Interviewer: The target is a peptidase M41 domain-containing protein from Gordonia, possibly just one domain of it: MTTTHTVDRAQLAVAVHEAAHAVAGFVHGREIERVRLIDGDPEHAGACEFGHHPGGVPPVAVYAGTAAELRFSLGRRPTAHDVSARLAVHRDDRAMVASAGPYDLDHARGLVDRTWPAICELAAQLYGFAEVGPGDVLRALRVPSGARADACLADLRAGRRELAAREAHRMS

The starting design is a 74-residue minibinder: MKKEKVRFEYENENGEKTIRELEMPKPSLADIHRLFVTSLGAAGFAKEELREIFAPVAKKHFWSDTKKYYKEKK

The predicted pose of the binder on its target:
């Protein structure tokens, strides 16, 4: 028997969900303004705020939040059906993926797999500080500064790069 | 369920107060830690220094609570 409240369990899942939005959005060219846990809002437990982009929030980033949350809560990689079923009950999320291409969900599931150590690291910081920013996302992903950053992100998008758990567990 | 209350109060040399509260049933150490570090930020302590000092603690809370509520398979 656990002595913890549902609120604590929900905050863990929200942190993972929002961290995955941030990671996937950043990998897909969005600027992160901030990511936060929201206390006392009955409708929103967390938020991932992106800078302005003419393409809006990519469907991959929307899917990534749900996929990561399900992976975290289930203890296994979610199926595409698991993700779709979870999204179907949320009107806003359905609207945000209405323009999704036929492979965006599978791309999101793959990206969550390849960046899982970064998602967990970012979620841990979000859970502890209630807010993280773009620097935290860069550190979690181990993105090099300067000219190689774009190539690193392109490799993550294309499936040519996967973060190792050892890299994510090493705190400097 | 009966709620417990945790309150952080910091008063500076000019008498200005930073007051942050958490009210919930049985707050965890992670809840209290979060209240503590965000309150220090609101009171004016440097965010970069808070991150450097408390990031390892945040990681420990996350994984400790994860083990309590979820079983992980490798």
């Amino acid at each position: 028997m656990t002595t913890t409240h549902t609120v604590d369990r929900a905050q863990l899942a929200v942190a993972v969900h929002e961290a995955a939005h941030a990671v996937a959005g950043f990998v897909h060219g969005r600027e992160i303004e901030r990511v936060r846990l929201i206390d006392g809002d009955p409708e929103h437990a967390g938020a991932c705020e992106f800078g302005h982009h003419p393409g809006g929030v990519p469907p991959v980033a929307v899917y990534a939040g749900t996929a990561a949350e399900l992976r975290f809560s289930l203890g296994r990689r979610p199926t595409a059906h698991d993700v779709s079923a979870r999204l179907a009950v949320h009107r806003d999320d359905r609207a945000m993926v209405a323009s999704a291409g036929p492979y965006d969900l599978d791309h999101a599931r793959g990206l969550v797999d390849r960046t899982w150590p970064a998602i967990c690291e970012l979620a841990a910081q979000l859970y502890g500080f209630a807010e993280v920013g773009p620097g935290d996302v860069l550190r979690a992903l181990r993105v090099p500064s300067g000219a190689r950053a774009d190539a690193c992100l392109a490799d993550l998008r294309a499936g040519r790069r996967e973060l190792a758990a050892r890299e994510a567990h090493r705190m400097s | 369920m009966k709620k417990e209350k945790v309150r952080f109060e910091y008063e500076n040399e000019n008498g200005e107060k930073t007051i942050r509260e958490l009210e919930m049933p049985k707050p965890s150490l992670a809840d209290i830690h979060r209240l503590f570090v965000t309150s220090l930020g609101a009171a004016g302590f440097a965010k970069e220094e808070l991150r450097e000092i408390f990031a390892p603690v945040a990681k420990k809370h996350f994984w400790s609570d994860t083990k309590k509520y979820y079983k992980e398979k490798k």

How does it sit?

Designer: Mainly on two helices. The binder's V37, R51, F54, A55 and A58 gather around the target's loop residue F129, while the binder's F62 lies against a largely hydrophobic helical patch that includes Y127. Every structure and outcome here is computed, and none has been confirmed by experiment.

Interviewer: Where is L50I+A55M predicted to land relative to the start?

Designer: Far below it. In the binder's second helix, L50 grazes the target's F129 and A55 rests against it. The variant has no reliable placement. Methionine may crowd that ring, or branched isoleucine may suit the helix less well.

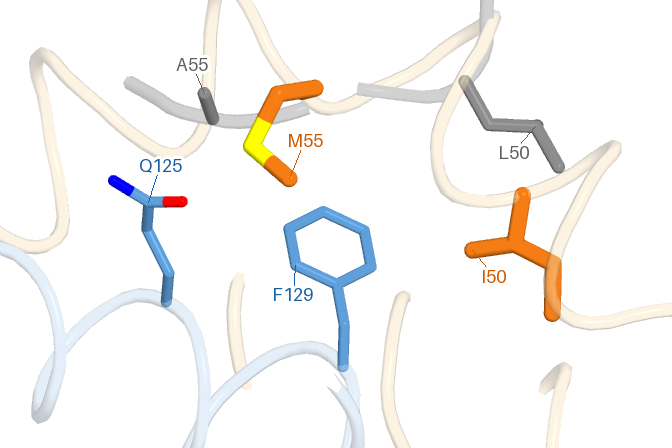
A55M and L50I near target Q125 and F129, with old side chains gray, new ones orange and target residues blue. Throughout, dashed lines are the polar contacts of just the one model drawn; the text counts only contacts that most of the models share.

Interviewer: How does P25Y+V37Y look for predicted binding?

Designer: Very poor. The binder's loop residue P25 touches the target's H5 and hydrogen-bonds to it through the backbone, while V37, in the first helix, meets F129. No dependable pose remains. Losing proline's rigidity or overfilling valine's space could explain it.

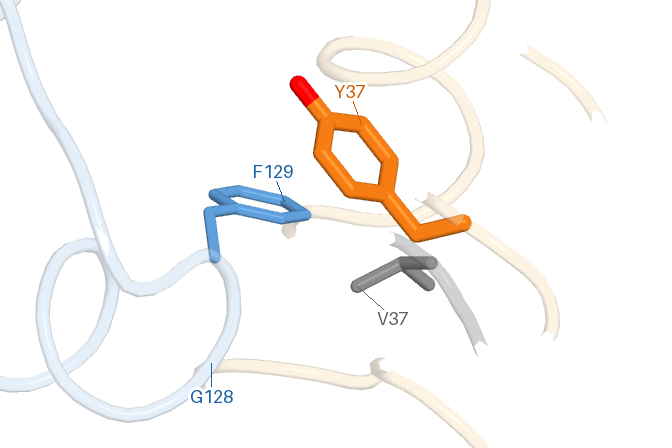
V37Y with target G128 and F129.

Interviewer: What does W63Y+T66I do to the modelled strength of the complex?

Designer: Weakens it sharply. On the second helix, W63 lies against the target's C120 and T66 against F72. One swap shrinks a ring and the other replaces a hydroxyl with hydrocarbon. With the variant's placement uncertain, I can't separate their effects.

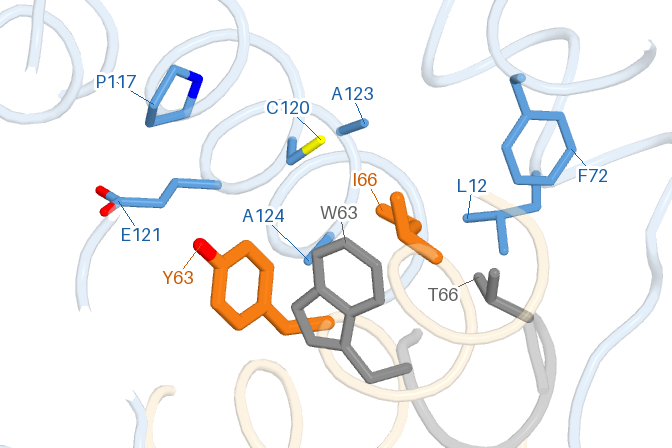
T66I and W63Y with target residues including L12, F72 and C120.

Interviewer: What is the predicted consequence of H61L+W63Y?

Designer: Improvement. This becomes the current lead. Second-helix position 61 only brushes the target's Y127 before and after, and Y63 touches C120 less than tryptophan does, so those contacts don't explain the gain. Elsewhere, the binder's K73 gains a hydrogen bond to the target's S73 backbone, and its R51 is no longer close to the like-charged R139. Since tyrosine is acceptable here, T66I looks the likelier problem in the previous variant.

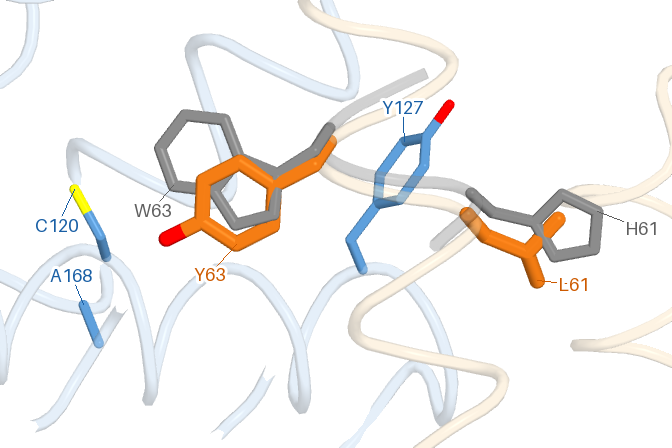
W63Y and H61L with target C120, Y127 and A168.

Interviewer: Is K59E+D65Y a predicted gain, a loss or neutral?

Designer: A large loss. In the second helix, K59 only skims the target's A124, Q125 and R170, but D65 contacts L12 and Y127, hydrogen-bonding to the latter. The variant finds no convincing position. I suspect a bulky ring can't reproduce aspartate's bond, though the charge reversal at 59 may contribute.

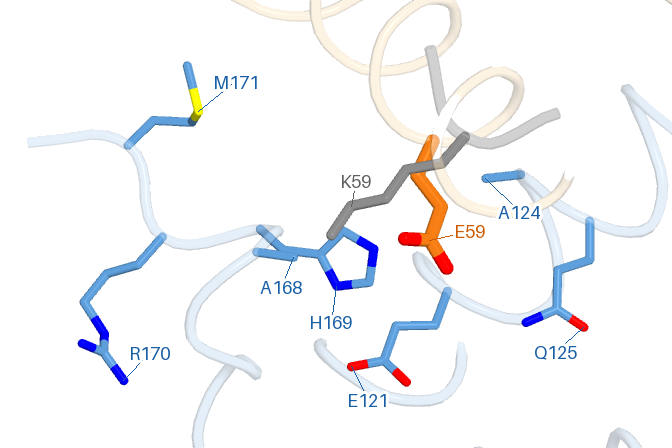
K59E with target residues including A124, Q125 and R170.

Interviewer: Where do the predictions put R34D+K73R against the current lead?

Designer: Far beneath it. The first helix's R34 lies along the target's Y127, G128 and A130 and hydrogen-bonds to the Y127 backbone. K73 bonds to the S73 backbone. Neither contact can be traced in the variant. Arginine at 73 keeps the charge, whereas aspartate at 34 gives up reach and hydrogen-bond donors, making it the stronger suspect.

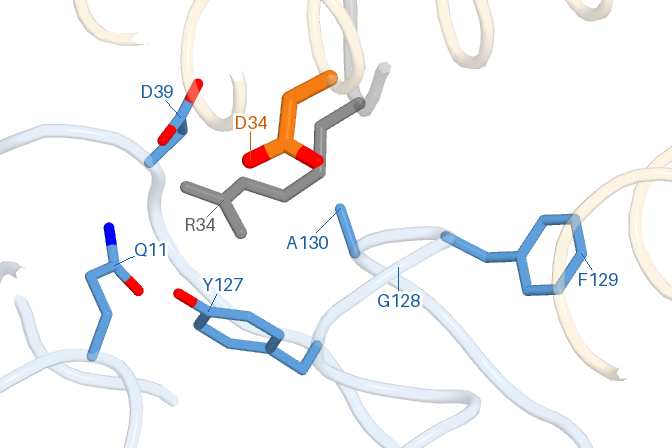
R34D, overlaid on the earlier pose, with target residues including D39, Y127 and A130.

Interviewer: What is the binding outlook for A30M+K47R?

Designer: Much worse, by prediction. A30, in the first helix, sits against the target's Y127, while K47, in the second, hardly reaches E131. The variant's pose is unresolved. Lysine to arginine is conservative, so methionine crowding a snug alanine site seems more likely.

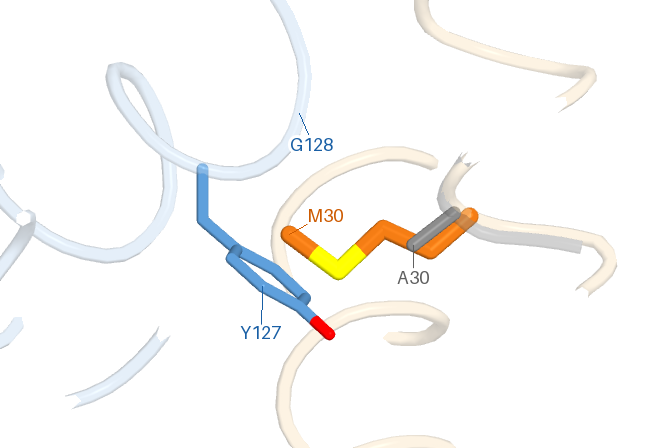
A30M, overlaid on the earlier pose, with target Y127 and G128.

Interviewer: How does R51Y+E72N affect the complex's computed strength?

Designer: It falls steeply. The second helix's R51 leans on the target's F129, hydrogen-bonds to the E131 backbone and forms a salt bridge with D136. The binder's E72 merely grazes V7. No trustworthy pose emerges, plausibly because tyrosine offers a packing surface but no charge for the bridge.

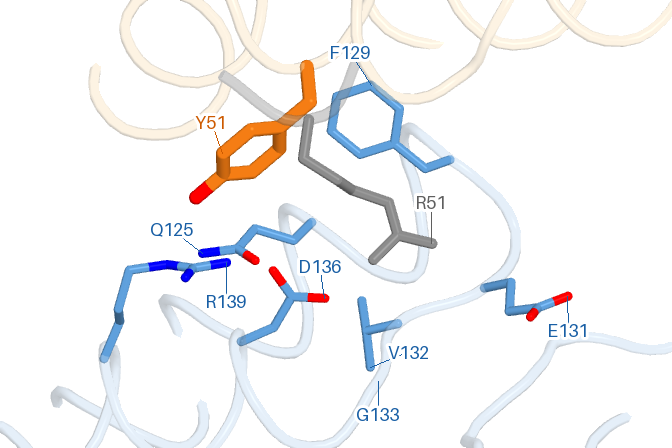
R51Y with target residues including F129, E131 and D136.

Interviewer: Give me a verdict on the expected effect of D31N+A46S.

Designer: Better. It takes over as the current lead, keeping H61L+W63Y. In the first helix, D31 has no stable contact, whereas N31 hydrogen-bonds to the target's D39. A neutral amide can donate a bond to a carboxylate that aspartate would repel. Loop position 46 makes no lasting contact either way.

The binder's L22 now also meets D39 and L61 settles against Y127, although R51 is near R139 again. D31N is the more obvious explanation, but it isn't tested alone.

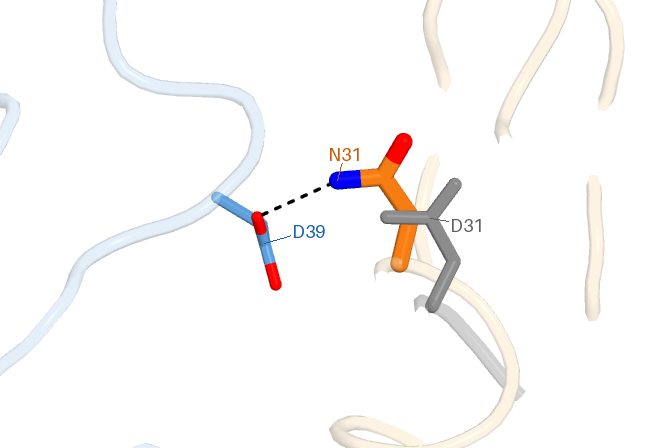
D31N with target D39.

Interviewer: Would you label R34Y+F54W a gain, a loss or neutral in the predictions?

Designer: A heavy loss. In the current lead, R34 forms a salt bridge with the target's D39, keeps its Y127 backbone bond and lies against L37, Y127 and A130. F54, in the second helix, touches F129. The variant can't be placed with confidence. Tyrosine forfeits the charge, and tryptophan may be too broad.

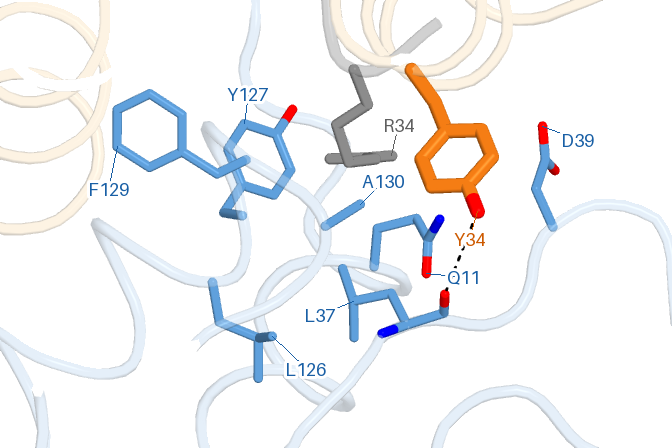
R34Y with target residues including L37, D39 and Y127.

Interviewer: Where is L29K+R51L expected to rank?

Designer: Far behind the current lead. The first helix's L29 has no persistent target contact, while R51 links the target's F129, E131 and D136. The binding position becomes uncertain. Leucine, like tyrosine, can't form the salt bridge, which suggests packing alone is insufficient at 51. Lysine at 29 could also disturb the binder's fold.

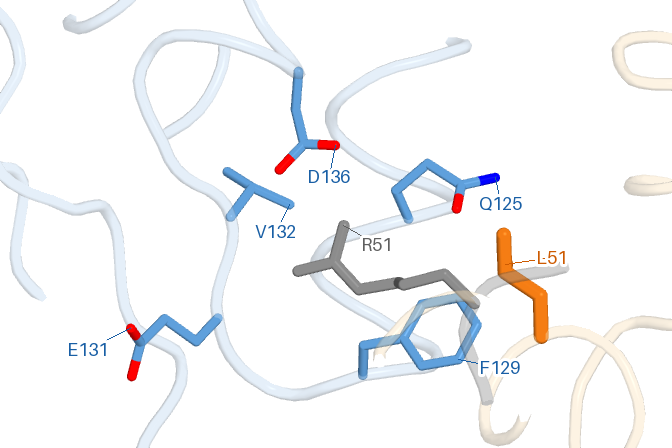
R51L, overlaid on the earlier pose, with target residues including F129, E131 and D136.

Interviewer: How does R34L+Y70H look in the modelling?

Designer: Binding deteriorates badly, with no settled pose. Leucine keeps some of R34's hydrocarbon character, but its side chain can't bond to the target's D39 or Y127 backbone. The second helix's Y70 hydrogen-bonds to the F72 backbone, which shorter histidine might not reach. Either could matter.

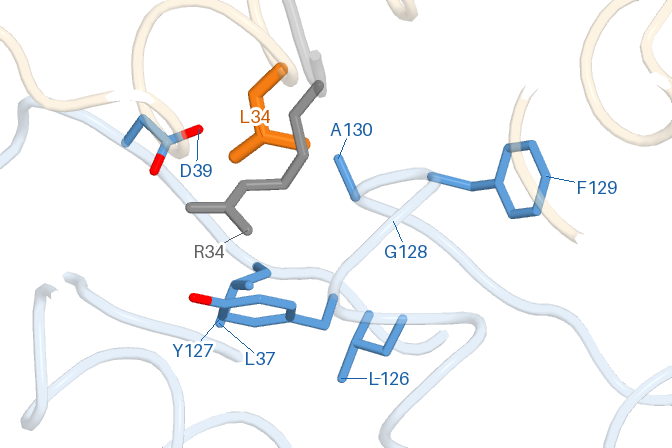
R34L, overlaid on the earlier pose, with target residues including L37, D39 and Y127.

Interviewer: What is L22V+F54Y predicted to do to the complex?

Designer: Weaken it greatly. L22, on the binder's second strand, touches the target's D39, and F54 meets F129. The variant has no credible docking position. Both swaps are modest, but valine may fall short, or tyrosine's hydroxyl may fit poorly in the nonpolar cluster.

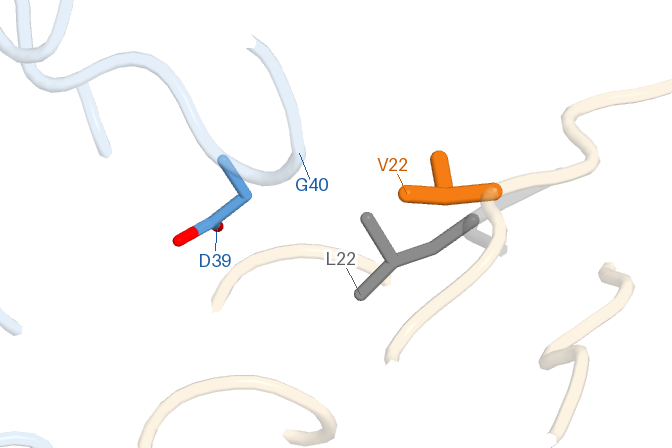
L22V, overlaid on the earlier pose, with target D39 and G40.

Interviewer: Can you sum up the prediction for R34Y+A58D?

Designer: Decline, and a steep one. Besides removing R34's pairing with the target's D39, this puts a charge where the second helix's A58 rests on F129. No firm pose results. Burying a carboxylate against an aromatic face is usually costly, so both swaps are suspect.

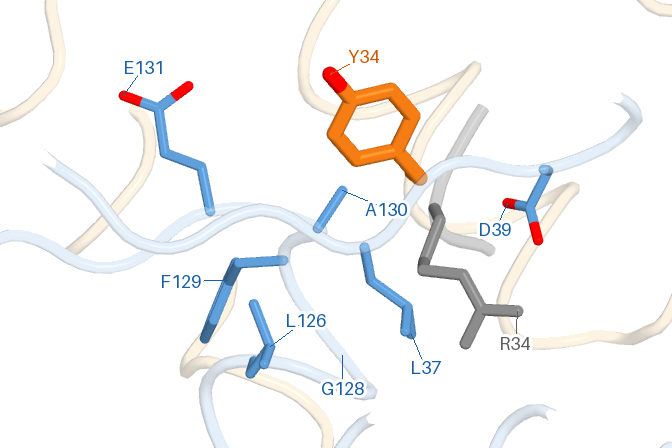
R34Y, overlaid on the earlier pose, with target residues including D39, F129 and A130.

Interviewer: Gain, loss or neutral for F54I+F62Y?

Designer: A large predicted loss. F54 meets the target's F129, and F62, further along the second helix, nestles among L12, V16, A123, A124 and Y127. The variant's placement is unreliable. Isoleucine removes ring-to-ring packing, while tyrosine brings a hydroxyl into greasy surroundings. Position 54 may need phenylalanine's particular shape, though its replacements all come with another swap.

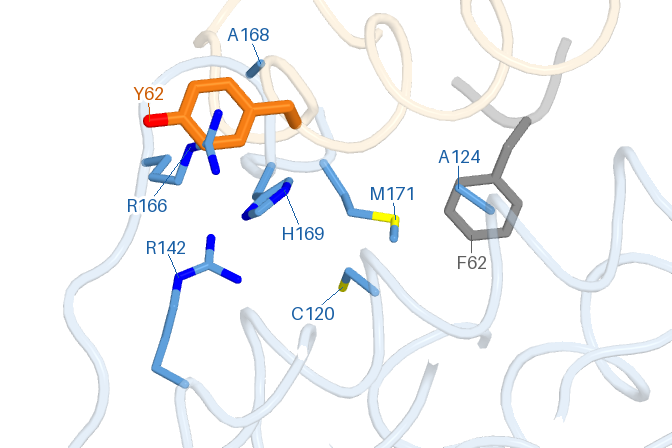
F62Y, overlaid on the earlier pose, with target residues including C120, A124 and H169.

Interviewer: Where does L29I+R34Y land in the predictions?

Designer: Far below the current lead, without a well-defined pose. L29I is a mild change at a position with no regular target contact. That points more clearly to losing R34's bonds to the target's D39 and Y127, and fits the results with aspartate and leucine there.

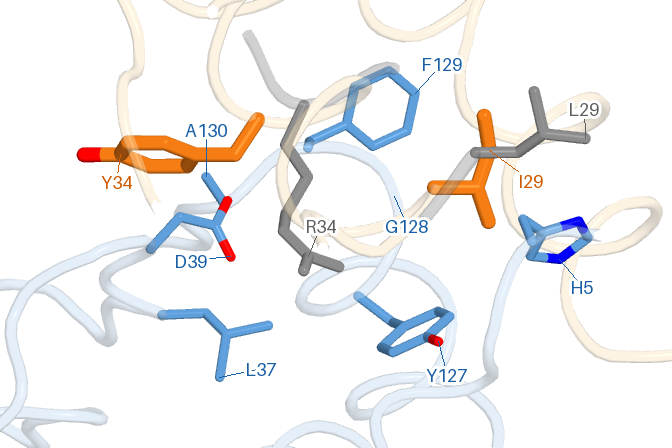
R34Y and L29I, overlaid on the earlier pose, with target residues including H5, D39 and Y127.

Interviewer: And how does Y63F+Y69R look for predicted binding?

Designer: Worse, though the pose holds. In the second helix, position 63 touches the target's H169 with either ring. Y69 lies against R9, L12, F72 and S73. Arginine keeps the packing except at S73 and adds hydrogen bonds to the F72 and S73 backbones. Those may not repay the loss of an aromatic face and a new positive charge beside R9, but the missing hydroxyl at 63 could also count.

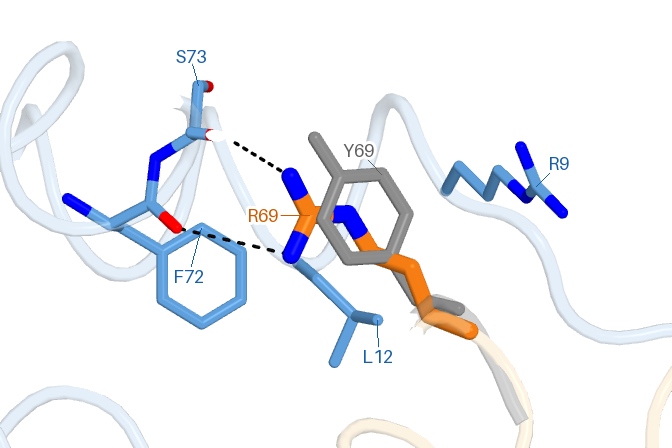
Y69R with target R9, L12, F72 and S73.

Interviewer: Which design comes out best overall?

Designer: The one carrying D31N+A46S+H61L+W63Y. It is predicted to bind far better than the start, with a confidently modelled interface.

Its sequence is: MKKEKVRFEYENENGEKTIRELEMPKPSLANIHRLFVTSLGAAGFSKEELREIFAPVAKKLFYSDTKKYYKEKK

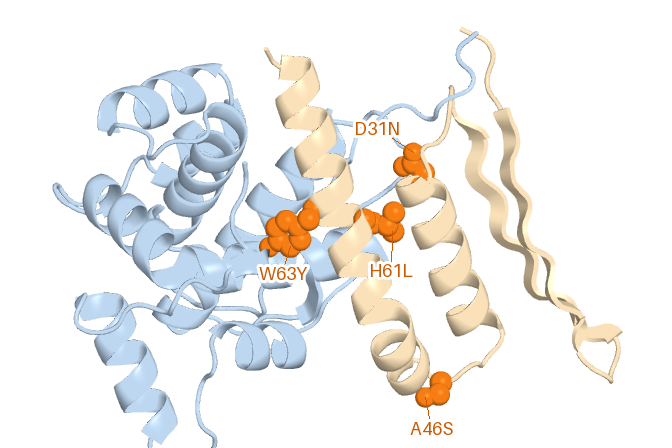
The whole final complex, with the target pale blue, the binder pale orange and side chains that differ from the start as orange spheres.

Interviewer: What does this target want from a binder?

Designer: The predictions favor long, positively charged hydrogen-bond donors at binder positions 34 and 51, where arginines pair with the target's D39 and D136 and bond to its backbone. Near D39, they also favor a neutral amide at 31.

Around the target's F129, they favor compact V37 and A58 with phenylalanine at 54. The patch around its Y127 suits the binder's small A30, nonpolar L61 and F62, and hydrogen-bonding D65. Further along, the favored design has Y63 against the target's H169, with T66, Y69, Y70 and K73 meeting its F72 and S73.

Because the swaps come in pairs, individual lessons remain inferences. Still, the predictions argue against removing either arginine, enlarging snug side chains or putting polar groups into the hydrophobic contacts.